Scientist: The surface our nanobody covers on L-fucose mutarotase combines helices, strands and loops, with exposed hydrophobic side chains and nearby lysines. I number both chains sequentially, without an antibody scheme.

The target is: MRTYGLVINLNDDPKVISEYKKFHKSVWPKVKSDIIDSGITQMKIFIFEATLFMYLEASEDFDFSLLANASKETKEWNKLMSILQVPVSSVKPGEWWHQLEKVYDLKW

The starting binder is: EVQLVESGGGLVQTGDSLRLSCAASGSDVNDYVMAWFRQAPGKQRELVARVDDDGNADYADFAKVRFTISRDTAKQTVYLQMSSLRPEDTAVYYCAVAEWFLGYWGQGTQVTVSS

Here is the predicted structure of the unmutated complex.
Amino acid sequence: MRTYGLVINLNDDPKVISEYKKFHKSVWPKVKSDIIDSGITQMKIFIFEATLFMYLEASEDFDFSLLANASKETKEWNKLMSILQVPVSSVKPGEWWHQLEKVYDLKW
Amino acid sequence: EVQLVESGGGLVQTGDSLRLSCAASGSDVNDYVMAWFRQAPGKQRELVARVDDDGNADYADFAKVRFTISRDTAKQTVYLQMSSLRPEDTAVYYCAVAEWFLGYWGQGTQVTVSS
């Protein structure tokens, strides 16, 4: 089981934050199935002010490149999300959400 | 696979204008949000502007008055028109497209504004 932490910002606008939350109250069924079919087994998104933190669990053979070639529905969802999102200022080449360094795992 | 190539950078004087171009190839990007970022020496990369597939634009505060983003869907190209340039606009300018958690970035084009 692989685990990941990722971070991105929203536009710091109460309307954008509210809209993001509204979208995630009823995520489109095809988007959910595409996430599961890619090998992601758990996805939790947390917010503090305008910053989003995502926790993922995925299968051992998961790689983020496996999310390429998403269905038409998922591509539309990603377009809507990218309008609301702003990458963190320390984003690296190849990233939209920034992957965080894991500094502790209880299983260690 | 999306490939992005920025062009149009150069050395200019304070108050000058420049138009940057970002040409996309390898995949059709007309349905994506495309963005410009910049990175000055010793600083982190920051958003400048972005434009969605309908042509709706969004700007960082420093860019709202002086910069205009636009796209040409027939050429798969995004532009950044920069006017009233200042020395603090000196940076490498990058074009980007988001896909899920991944971003496709160009190599960057240098803009240098002398006083």

Colleague: Every structure and effect on binding here is computed rather than measured. Each trial modifies the incumbent, the best design so far, and is compared with it.

Scientist: Take L102->W in the binder's CDR3, where leucine rests against target F64. Is the variant predicted to bind more strongly?

Colleague: No, it appears comparable, so the starting design stays. Tryptophan reaches target L67 and A68 as well as F64, but binder R45 and R50 lose hydrogen bonds. The gains and losses may cancel.

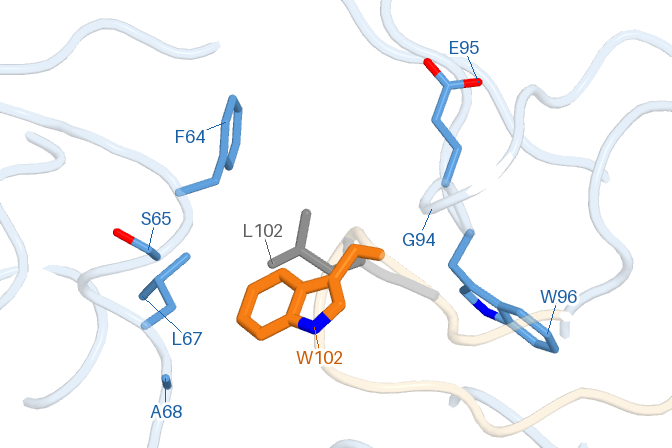
L102->W is shown near target F64, L67 and A68, with the old side chain gray, the new one orange and target residues blue. These views use one predicted model apiece and draw its polar contacts as dashes; some don't hold up in repeat predictions, and the text doesn't count them.

Scientist: In CDR1, D31 only grazes target K79. What is the predicted verdict on D31->F: tighter, looser or the same?

Colleague: Tighter, and it becomes the incumbent. The ring lies against target K75, although binder W100 loses a hydrogen bond and binder F101 loses touch with target L6. Lysine has a long hydrocarbon stem beneath its charge, which probably suits an aromatic face.

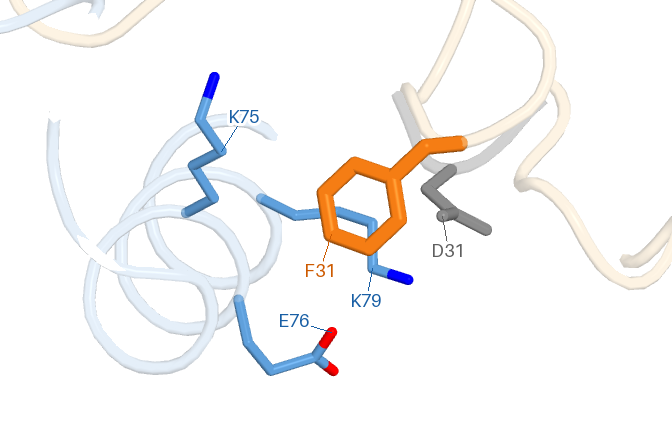
D31->F is shown with target K75, E76 and K79.

Scientist: CDR2's D53 forms a salt bridge with target K79. CDR3's W100 contacts target I35, L67, T74 and N78, hydrogen bonding to the last. Does D53->Y + W100->D make a weaker binder in the model?

Colleague: Yes, far weaker, with no reliable placement on the target. We discard both. Breaking the salt bridge could hurt, as could putting a charge near hydrophobic residues, but this trial cannot separate them.

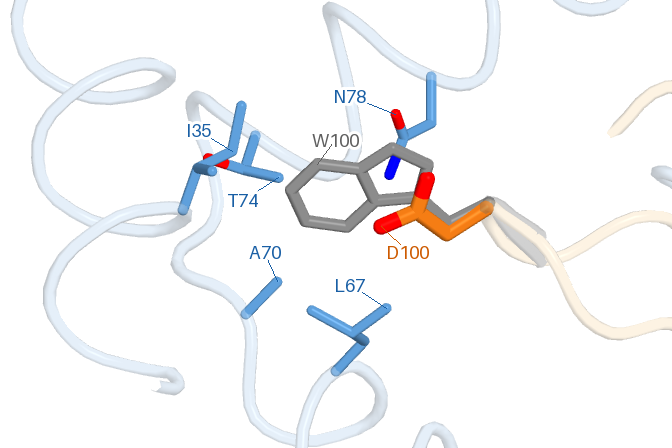
W100->D is shown with target I35, L67, T74 and N78.

Scientist: With W100->G alone, replacing that same tryptophan against target I35, L67, T74 and N78, would the binder be expected to hold on more firmly?

Colleague: Yes, more firmly, and we carry it forward. Glycine merely brushes target N78, W96 and W97, while binder F31 gains a backbone hydrogen bond to target K79. Perhaps removing the bulk, or freeing the backbone, lets the loops settle better. A side chain with extensive contacts is not necessarily helping.

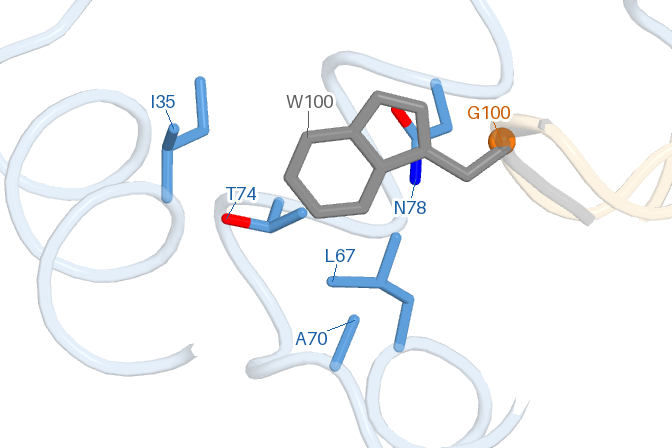
W100->G is shown with target I35, L67, T74 and N78.

Scientist: Binder F31 now lies along target K75, E76 and K79, with that backbone bond. Is F31->H predicted to bind less or more avidly than the incumbent?

Colleague: Less avidly, so phenylalanine stays. Histidine keeps only a glancing contact with K79. Its smaller, more polar ring seems a poorer partner for the hydrocarbon stems of those side chains.

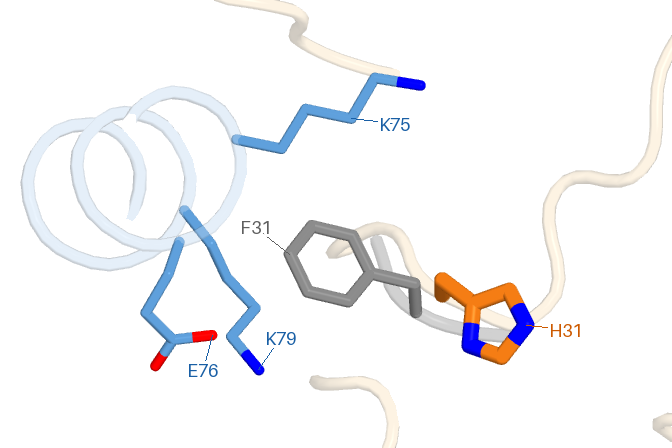
F31->H is shown with target K75, E76 and K79.

Scientist: R50 in CDR2 hydrogen bonds to the target backbone at S82, I83 and Q85, and leans on I83. Does the R50->M variant look stronger in the prediction?

Colleague: No, it looks weaker, and is set aside. Methionine just skims S82 and I83, and binder F31 loses its backbone bond. Methionine has length, but cannot donate hydrogen bonds to backbone carbonyls, which is probably arginine's job here.

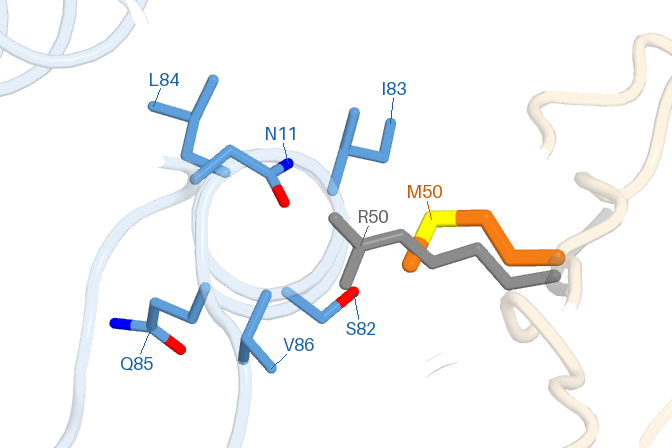
R50->M is shown with target N11, S82, I83 and Q85.

Scientist: CDR1's V33 sits against target K79 and I83. What is the computed verdict on V33->D?

Colleague: Much looser, so we keep valine. Aspartate forms a salt bridge with K79 but gives up I83, and binder R50 loses its bond to the I83 backbone. The new charge pair apparently cannot repay the lost hydrophobic contact and the cost of stripping water from a carboxylate.

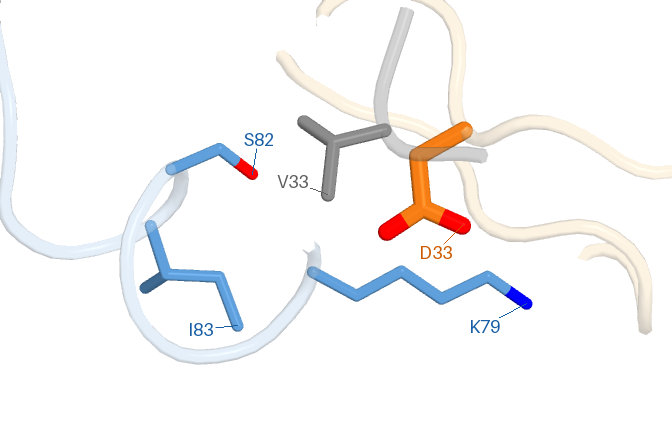
V33->D is shown with target K79, S82 and I83.

Scientist: Binder G100 has only faint contact with target N78, W96 and W97. Does G100->N weaken predicted binding?

Colleague: Yes, greatly, and glycine remains. Asparagine settles against target L67 and N78, while binder F31 loses its backbone bond. Glycine now outperforms both a large aromatic and a small polar residue, suggesting that this loop fits best without a side chain here.

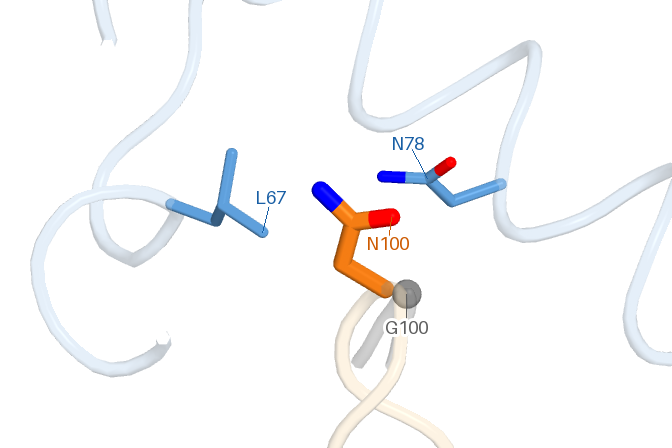
G100->N is shown with target L67 and N78.

Scientist: Would R50->S, replacing the arginine that bonds to the target backbone at S82, I83 and Q85, give a firmer modelled grip?

Colleague: No, a less firm one, so arginine stays. Serine makes no lasting contact with the target, and binder F31's backbone bond goes too. Serine can donate a hydrogen bond but is probably too short. Together with methionine, it suggests the position needs both reach and donors.

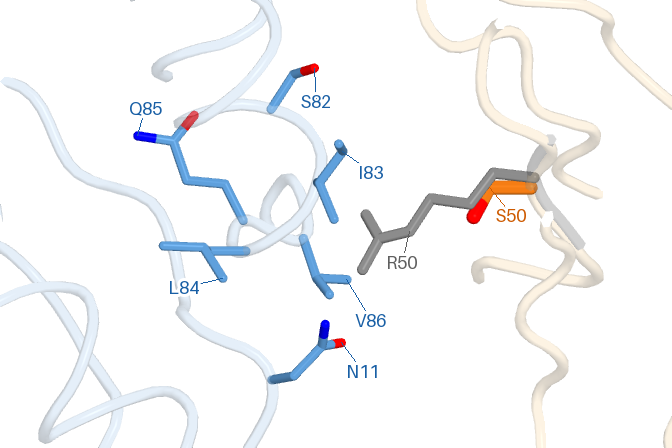
R50->S is shown with target N11, S82, I83 and Q85.

Scientist: In the incumbent, binder L102 touches target F64 and A68. Should we expect L102->G to bind less or more avidly?

Colleague: Less avidly in the model, and we drop it. Glycine leaves both residues and only grazes target G94, E95 and W96, while binder F31 again loses its backbone bond. Some hydrophobic bulk seems useful here, although tryptophan's extra size brought no net gain.

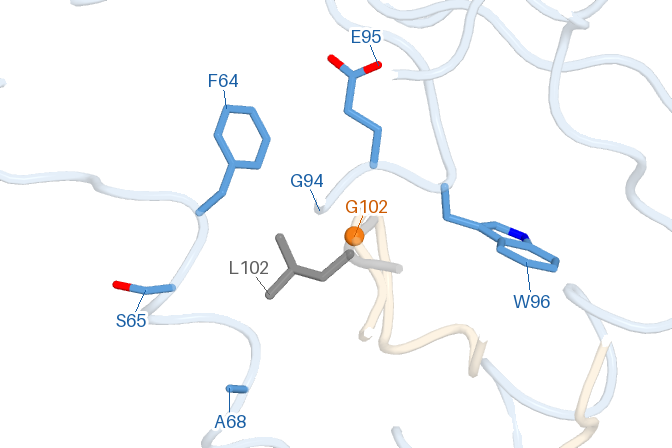
L102->G is shown with target F64, A68, G94, E95 and W96.

Scientist: A98 in CDR3 nestles against target W96. Is A98->V predicted to strengthen binding?

Colleague: No, it appears to weaken it severely, so alanine stays. Valine retains W96 and adds target S82, but binder F31 loses its hold on target K79, and binder V33 comes off target I83. The branched side chain may wedge the partners apart at CDR1's expense.

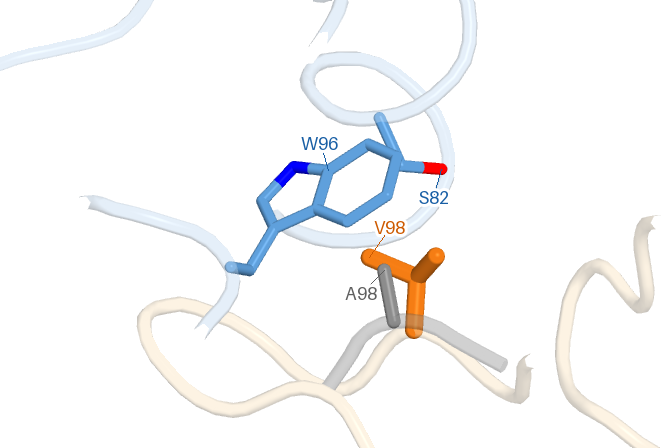
A98->V is shown with target S82 and W96.

Scientist: CDR3's G103 makes a backbone-to-backbone hydrogen bond with target G94. Is G103->P computed to be tighter, looser or the same?

Colleague: Far looser, without a trustworthy bound arrangement, and it is rejected. Proline lacks a backbone amide hydrogen and restricts the chain's shape. Either could disrupt that pairing, though we have no dependable contacts to check.

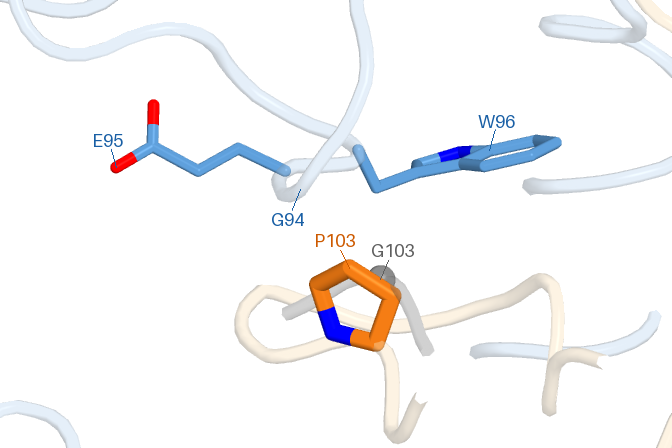
G103->P is shown with target P87, G94, E95 and W96.

Scientist: CDR2's D52 has no persistent contact with the target, while binder L102 meets target F64 and A68. Does D52->Q + L102->I leave the binder predicted weaker?

Colleague: No, stronger, and the pair enters the incumbent. Glutamine reaches target I83, and isoleucine keeps A68 but leaves F64. A longer, neutral residue may suit I83's neighborhood, while isoleucine preserves hydrophobic bulk. Neither is tried alone, so neither gets the credit.

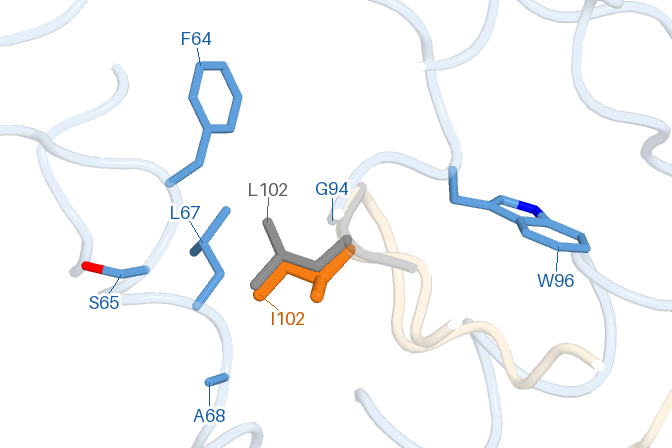
L102->I is shown with target F64, L67 and A68.

Scientist: Binder F31 still covers target K75, E76 and K79, with its backbone bond to K79. Would F31->L be expected to hold the target more firmly?

Colleague: No, much less firmly, so we retain phenylalanine. Leucine scarcely reaches K79, and binder F101 and I102 lose target L6 and A68, respectively. Hydrophobicity alone seems insufficient. Given the aspartate and histidine results, a broad, flat, nonpolar ring is probably what fits.

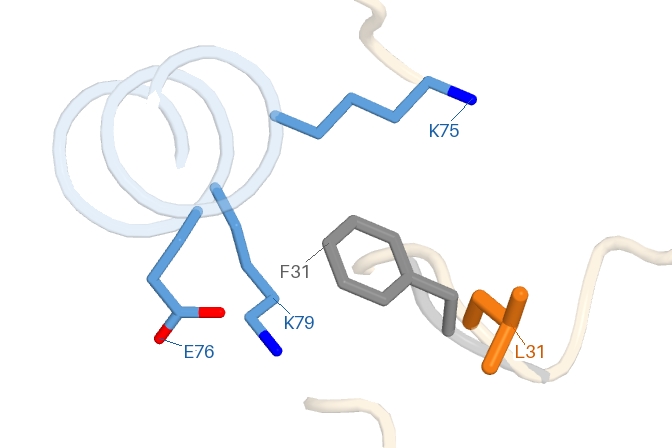
F31->L is shown with target K75, E76 and K79.

Scientist: CDR3's E99 hydrogen bonds to target N78. Does the model have E99->V binding less or more avidly than the incumbent?

Colleague: Less avidly, and glutamate stays. Valine touches target A68, but binder I102 loses that same residue, binder F101 loses target L6, and binder F31 loses its backbone bond. The polar link to N78, which valine cannot make, may help position the loop.

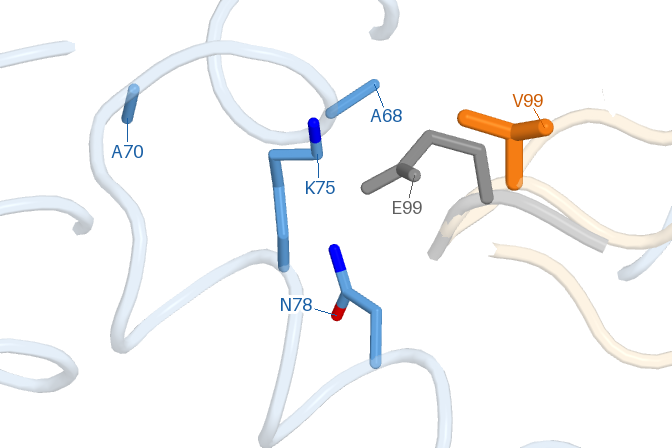
E99->V is shown with target A68, A70, K75 and N78.

Scientist: Consider A98->I, at the binder alanine resting on target W96. Is that variant predicted to bind more strongly?

Colleague: No, it appears far weaker, and is not kept. Isoleucine still meets W96, and binder R50 and G103 gain hydrogen bonds, but binder F31 comes away from target E76 and K79. As with valine, extra bulk here seems to displace CDR1.

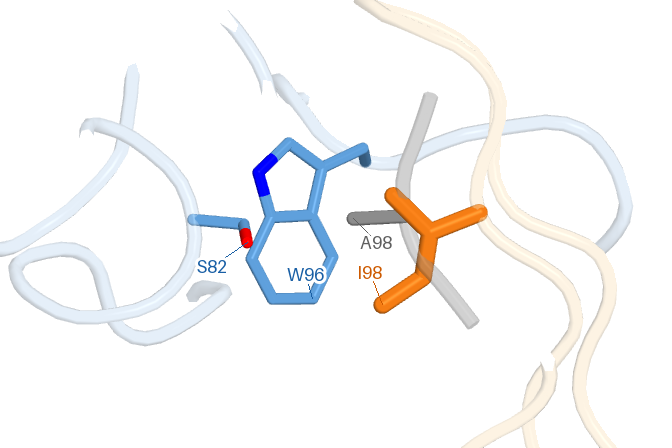
A98->I is shown with target S82 and W96.

Scientist: And the predicted verdict on G103->Q, where the binder's glycine pairs its backbone with target G94?

Colleague: Much looser, with no credible docking position, so glycine stays. Glutamine has the amide hydrogen that proline lacks, so a missing donor cannot explain both results. More likely, the position needs glycine's tiny size or its backbone freedom.

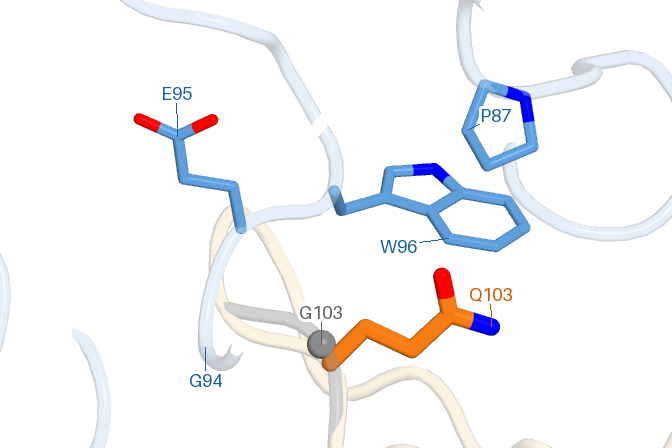
G103->Q is shown with target P87, G94, E95 and W96.

Scientist: Which design comes out best overall?

Colleague: The one carrying D31->F + D52->Q + W100->G + L102->I. Its interface is confidently modelled, and its predicted binding is far better than the starting design's.

Its sequence is: EVQLVESGGGLVQTGDSLRLSCAASGSDVNFYVMAWFRQAPGKQRELVARVQDDGNADYADFAKVRFTISRDTAKQTVYLQMSSLRPEDTAVYYCAVAEGFIGYWGQGTQVTVSS

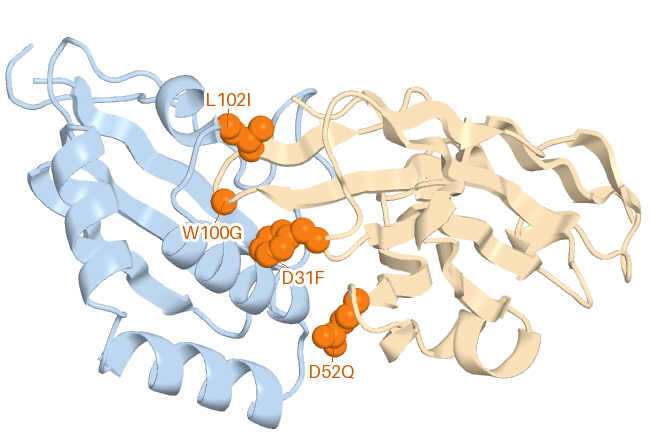
The final complex is shown with the target pale blue, the binder pale orange and side chains that differ from the start as orange spheres.

Scientist: What does this target want from a binder?

Colleague: The predictions favor a hydrophobic core held by backbone pairing. Binder F101 sits among target L6, M54, L56, F64, L67 and W97, and pairs its backbone with W96 and W97. The binder's framework residues F37 and W105 cover target P87 and W96. Those three binder positions are never varied, so their importance is inferred from contacts alone.

Along the target stretch from K75 to Q85, the predictions favor phenylalanine at binder position 31, hydrophobic valine at 33 and arginine at 50 to reach the backbone. The incumbent also has Q52 against target I83 and D53 paired with target K79, though neither is tested alone. In CDR3, they favor alanine at 98, glutamate at 99, glycine at 100 and 103, and a hydrophobic side chain at 102.

They disfavor bulk at 98, side chains at 100 or 103, a negative charge at 33, and losing arginine's reach or donors at 50. Above all, a new contact should be weighed against what it displaces, especially binder F31's hold on target K79.